User: The target is the chemotaxis protein CheW from Pseudomonadota.

Target sequence: MQGEHSNESSSTGGLLLGLLADYEERSLGHDVGEASRQQQISNWDGVVFRLGDHYLTCRIDQIEEIIAFPPFYPVPGTKEWLLGLANVRGNLAPVSDLGWYLFGTRTPVTARTRLILTKIQGRLAGLVVDEVFGQRHFHTDDLEADDGWDDTALKGLVSQNFPTSEHDWGVFKVEELQRRVDFMDGSREH

Starting minibinder: MRERLIEIAEEIRDFIEENVKDELLKEIVKQLVKLVKESDSEKDMRIYMFWLILLYEHAKKKLEKQ

The predicted pose of the binder on its target:
Amino acid sequence: MQGEHSNESSSTGGLLLGLLADYEERSLGHDVGEASRQQQISNWDGVVFRLGDHYLTCRIDQIEEIIAFPPFYPVPGTKEWLLGLANVRGNLAPVSDLGWYLFGTRTPVTARTRLILTKIQGRLAGLVVDEVFGQRHFHTDDLEADDGWDDTALKGLVSQNFPTSEHDWGVFKVEELQRRVDFMDGSREH
Amino acid sequence: MRERLIEIAEEIRDFIEENVKDELLKEIVKQLVKLVKESDSEKDMRIYMFWLILLYEHAKKKLEKQ
């Protein structure tokens, strides 16, 4: 409903700007004393999403933007899961099918499919996920170690979770993706 | 070396602009050339040039099939 009729210069980045503004307002409370310290100690703010059959979360501060699955230009001669390049509001990002990379099966593109934009080694990168449920506030005291992913494709990427009544949300370590040579070298064709 | 890579990137951009109709490809190539020219890291320049060369070769093959 937020229309295409808004002033473009003020609405550039749409969904990302909305998420960032909401996040910044929470962070910029003028009570810099005890409230800020307590928030830092106990607060874990994440985006909750689905990747295949896995319910995951990552810190909201690792995310530049979340958008609907965008147009992209395919680049031949790359790994199959590296779908191509997208221009997101003037910013170039590779579009990687994260589920395909991990599980070997192309992620279905539906109305729920989202691209999570993050920085990997300082460069913008787009990670396709099956669905994004939104933002969720966790408490760091609820974080549990969980080695149940060690026998899955998520080994090394998830080793903790936040158990809740709905799901055990695996904490996806975006920073560990950039340590994977096979992910970072999208240039080779199999 | 830097100046030569920028020259090659600009030649690819000019080729794509002149010969290709796909507006998304043209925009992507423009952004890659901008990144090559603005990069202050040889590693980053090589990454952007790699993408640019792959897109160029793909576009050339596509035009030859017309």

All structures and binding effects here are computed estimates, untested by experiment.

The first step changes the binder's L to G at position 25 and L to Y at 35, both in helix 2. They touch target Y73 and L92, respectively. Good idea or bad idea?

Expert: Bad idea; predicted binding drops, with no reliable pose. Glycine may loosen the helix, though either change could be responsible. The starting design remains the template.

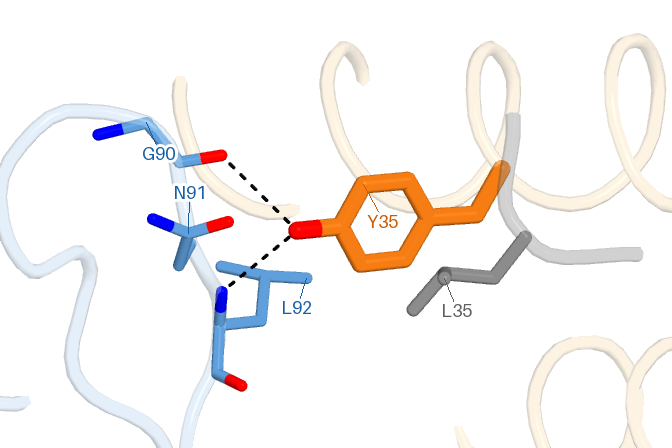
L to Y at 35 near target G90, N91 and L92, with the old side chain gray, the new orange and the target blue. Each close-up shows one of several predicted models, with close polar atoms joined by dashes; only those that persist from model to model count as bonds in the text.

User: Next, I to Y at 28 and H to M at 58. I28 contacts target L85, A86, N87 and L92; H58, in helix 3, contacts Y73 and P76. Up, down or flat?

Expert: Far down in the prediction, and the placement is uncertain. Tyrosine may be too bulky for the enclosed position 28, but its effect isn't isolated.

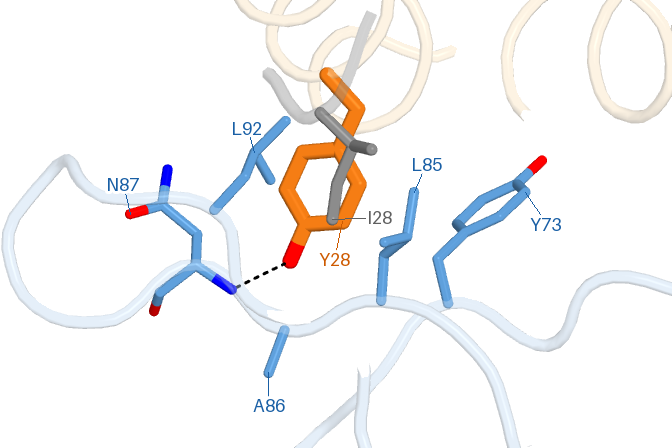
I to Y at 28 near target L85, N87 and L92.

User: Is W to Y at 51 likely to be harmful? This helix 3 tryptophan lies against target V75, T78, L82 and L85.

Expert: No, likely beneficial, so it enters the template. Y51 keeps L82 and L85, and binder L32 now reaches L85 too. The smaller ring may let the helices settle better.

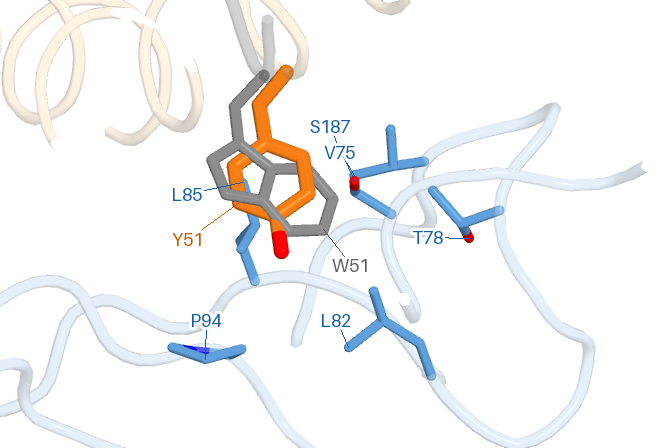
W to Y at 51 near target V75, L82 and L85.

User: With L to R at 24 and Y to Q at 48, stronger or weaker? L24 touches target F72 and Y73; Y48 touches R123.

Expert: Weaker, as modeled. R24 hydrogen-bonds to the F72 backbone, but Q48 hardly reaches R123, and binder E27 loses target N87. Those losses may outweigh the gains.

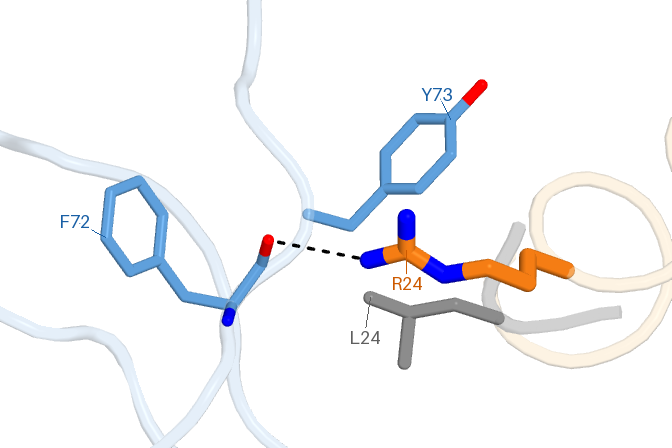
L to R at 24 near target F72 and Y73.

User: L to A at 54, where leucine rests on target V75: good idea or bad?

Expert: Good idea; predicted affinity rises sharply, and the template takes it. A54 only grazes V75 and P76, but binder F50 gains target T78 and Y51 gains V75. Trimming the side chain probably lets its neighbors fit closer.

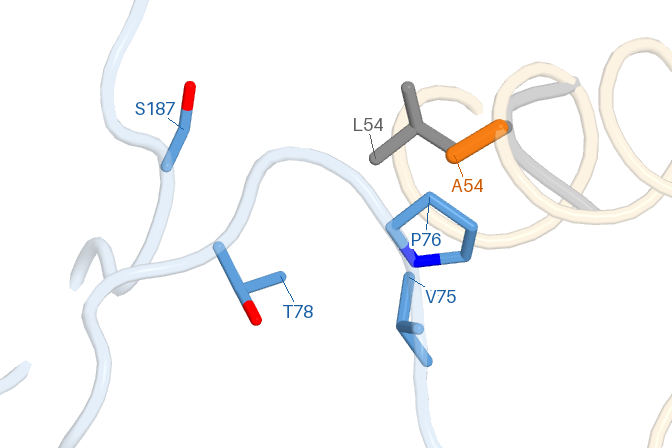
L to A at 54 near target V75, P76 and T78.

User: Up, down or flat for L to E at 25 with Y to E at 51? L25 contacts target Y73; Y51 contacts V75, L82 and L85.

Expert: Steeply down, computationally, with no dependable pose. Both changes put charge against largely nonpolar surfaces, where shedding water is probably costly.

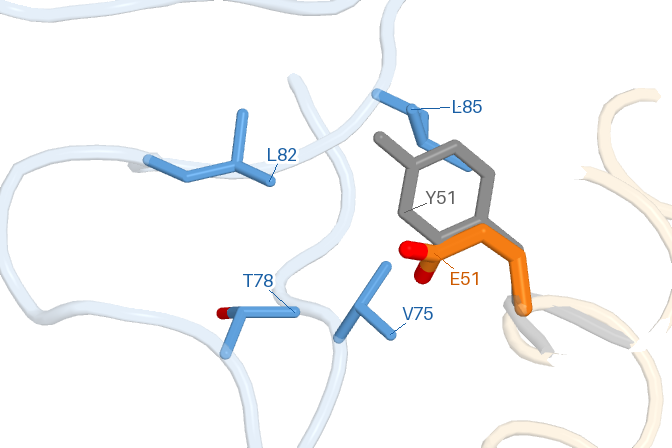
Y to E at 51, overlaid on the template's pose, near target V75, L82 and L85.

User: Is E to F at 27 with F to P at 50 likely harmful? E27 hydrogen-bonds to target N87; F50 touches T78 and S187.

Expert: Yes, likely harmful. F27 lies against N87, G90 and N91 without the hydrogen bond, while P50 makes no lasting contact and may distort helix 3.

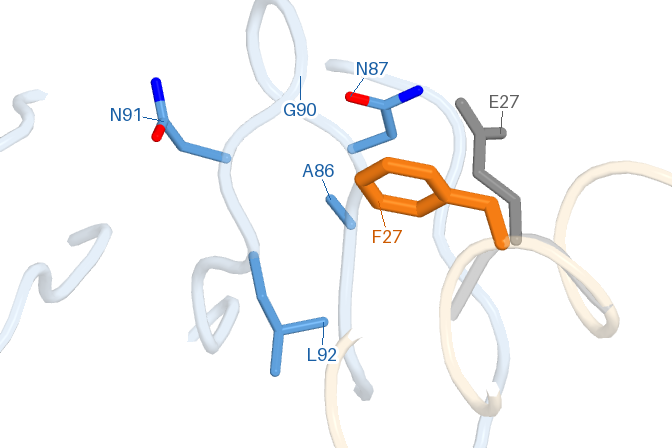
E to F at 27 near target N87, G90 and N91.

User: Stronger or weaker with D to N at 22, a loop position that just brushes target Y73?

Expert: Neither; predicted binding is comparable, so the template stands. N22 is equally peripheral, suggesting the charge matters little.

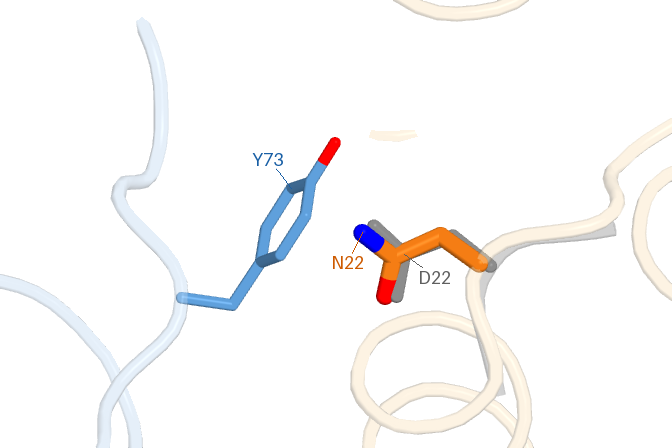
D to N at 22 near target Y73.

User: D to E at 44, where helix 3 forms a salt bridge with target R123: good idea or bad?

Expert: Neither, really. Modeled binding holds steady, and the template keeps D44. Glutamate preserves the salt bridge, so either acid seems to serve.

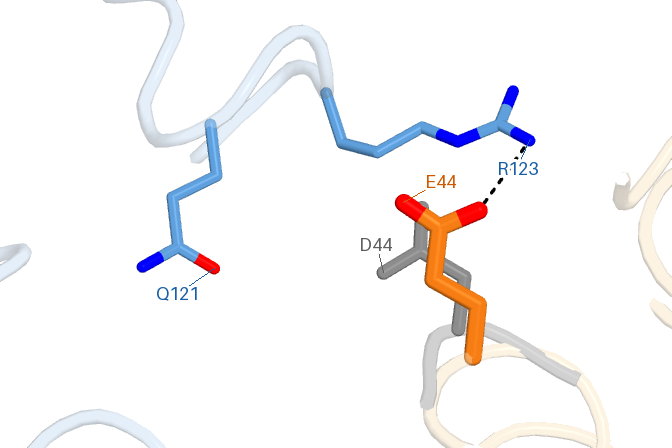
D to E at 44 near target Q121 and R123.

User: Up, down or flat for E to I at 27, replacing target N87's hydrogen-bond partner?

Expert: Down, by prediction. I27 still touches N87 but cannot hydrogen-bond to its amide. A new bond from binder Q31 to the target's G90 backbone apparently doesn't compensate.

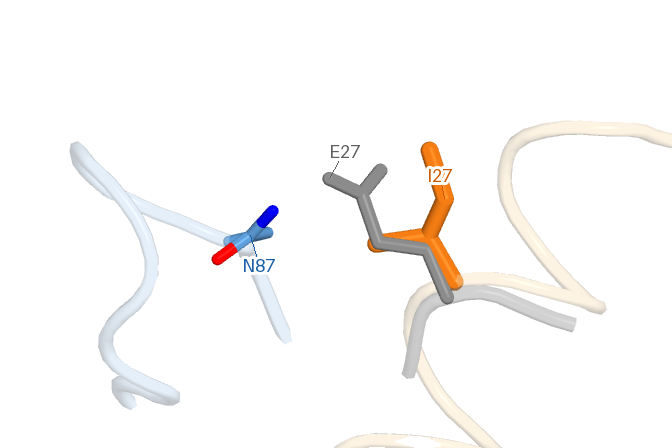
E to I at 27 near target N87.

User: Is L to I at 25 with Y to H at 51 likely harmful? The old residues cover target Y73 and the V75, L82, L85 patch.

Expert: Yes, likely very harmful, and no convincing pose emerges. Histidine may be too small and polar for that patch, though isoleucine's different branching could also contribute.

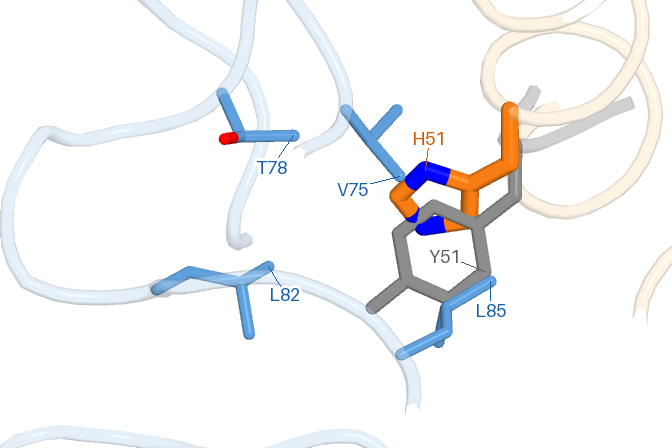
Y to H at 51 near target V75, L82 and L85.

User: Stronger or weaker with K to R at 34 and H to D at 58? K34 has no stable target contact; H58 touches target P76.

Expert: Stronger in the model, and both join the template. R34 skims target G90, D58 keeps P76, and binder D22 and L24 gain target Y73 and P71, respectively. These small shifts don't clearly explain the gain or credit either change.

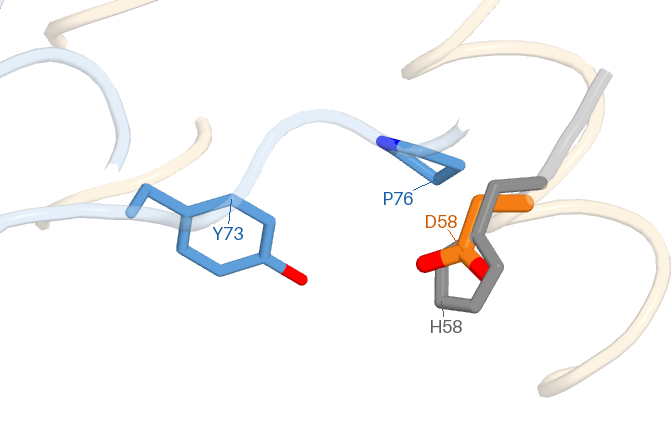
H to D at 58 near target Y73 and P76.

User: Y to H at 48 with L to W at 55: good idea or bad? Y48 rests on target R123, and L55 on Y73 and V75.

Expert: Bad idea; predicted binding plunges. W55 spreads across target Y73 through P76 and L85, hydrogen-bonding to the P74 backbone. Yet H48 loses R123, binder I28 loses A86 and N87, and binder K43 nears the like-charged R123. The large ring may push the binder out of position.

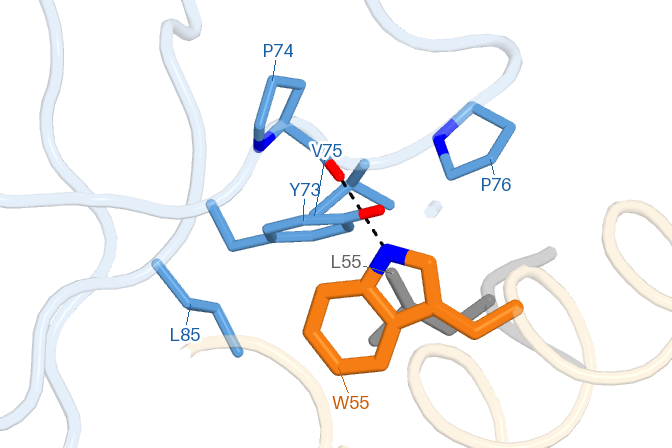
L to W at 55 near target Y73, P74 and V75.

User: Up, down or flat for L to E at 25 with Y to D at 51? Again, the old residues meet target Y73 and V75, L82 and L85.

Expert: Far down as computed, with no trustworthy placement. As with the two glutamates, acids seem ill suited to these greasy surfaces, although neither change is isolated.

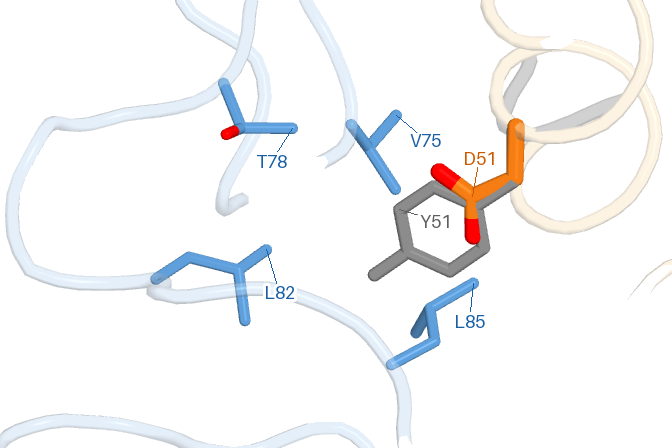
Y to D at 51, overlaid on the template's pose, near target V75, L82 and L85.

User: Is Q to L at 31 with I to L at 47 likely harmful? Q31 contacts target G90 and L92; I47 scarcely reaches R123.

Expert: No, likely beneficial, and the template adopts both. L31 keeps those contacts and adds N87, while L47 settles against R123. Better nonpolar packing at either site could account for it.

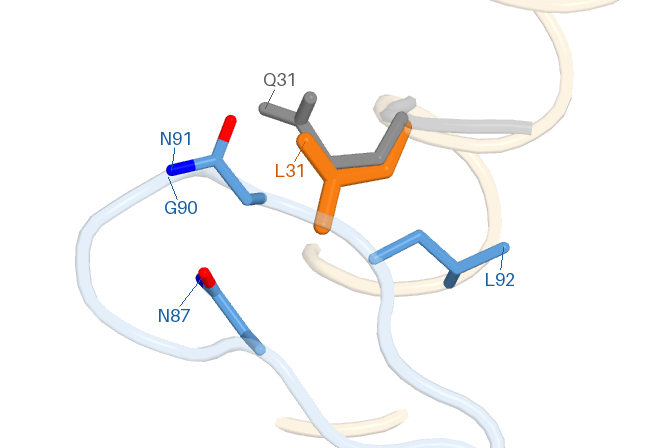
Q to L at 31 near target N87, G90 and L92.

User: Stronger or weaker with D to N at 22 and L to K at 35? They touch target Y73 and L92, respectively.

Expert: Neither; expected binding is comparable, and the template stays. Both contacts persist, and binder Y48 gains target L92. Lysine's hydrocarbon stem may stand in for leucine.

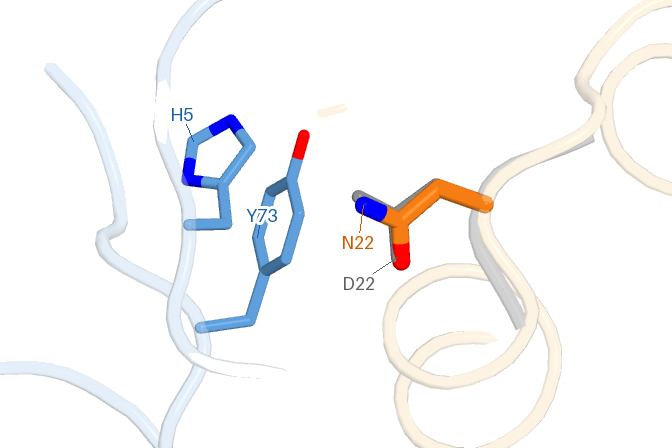
D to N at 22, with the old binder overlaid on the new pose, near target H5 and Y73.

User: L to Y at 25, beside target Y73: good idea or bad?

Expert: Bad idea; modeled binding drops. Y25 still meets Y73, but binder D22 no longer does, perhaps because the ring crowds this corner.

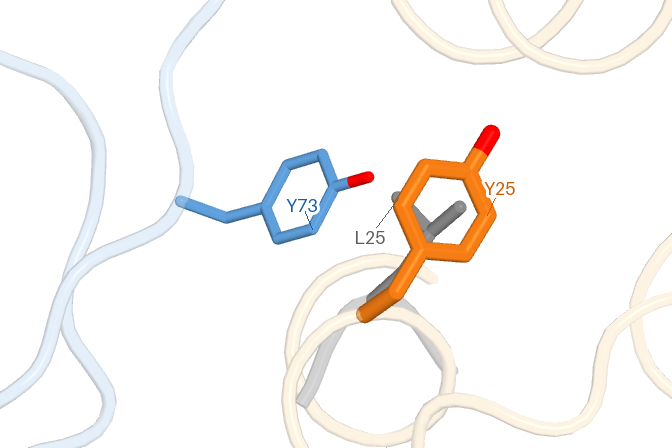
L to Y at 25 near target Y73.

User: Up, down or flat for E to F at 27 alone? E27 still hydrogen-bonds to target N87.

Expert: Down, in the prediction. F27 touches N87 without bonding to it. As with isoleucine, nonpolar contact seems a poor substitute for the hydrogen bond.

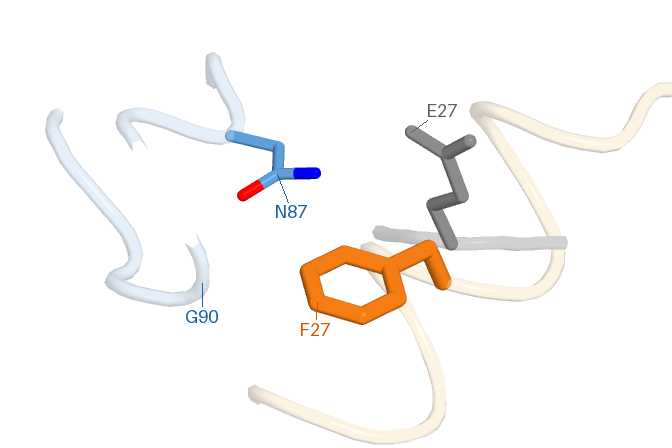
E to F at 27 near target N87 and G90.

User: Which design is best overall?

Expert: The current template, carrying L31, R34, L47, Y51, A54 and D58. It is predicted to bind far better than the start, with a confidently modeled interface.

Final sequence: MRERLIEIAEEIRDFIEENVKDELLKEIVKLLVRLVKESDSEKDMRLYMFYLIALYEDAKKKLEKQ

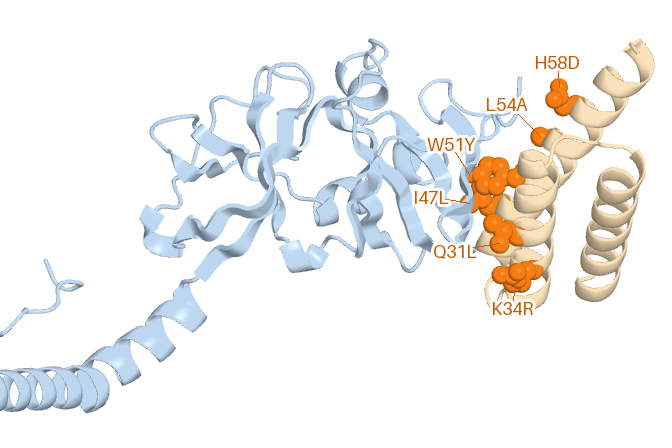
The whole final complex, with the target pale blue, the binder pale orange and changed side chains as orange spheres.

User: What does this target want from a binder?

Expert: The predictions favor well-fitted nonpolar side chains with a few polar anchors. On helix 2, binder L24 and L25 cover the target loop around Y73, while I28, L31, L32 and L35 cover the strand surface around L85 and L92. On helix 3, they favor tyrosine at 51 against target V75, L82 and L85, a small residue at 54, and leucine at 55. Binder F50 meets target T78 and S187, and D58 meets P76.

The anchors are binder E27, hydrogen-bonded to target N87, and an acid at 44, paired with target R123 beside binder L47. Position 22 tolerates asparagine, and 35 appears to accept lysine.

The predictions disfavor nonpolar replacements at 27 and tyrosine at 25. Paired changes also caution against acids at 25 and 51, histidine at 51, large rings at 28 or 55, and glycine or proline within the helices.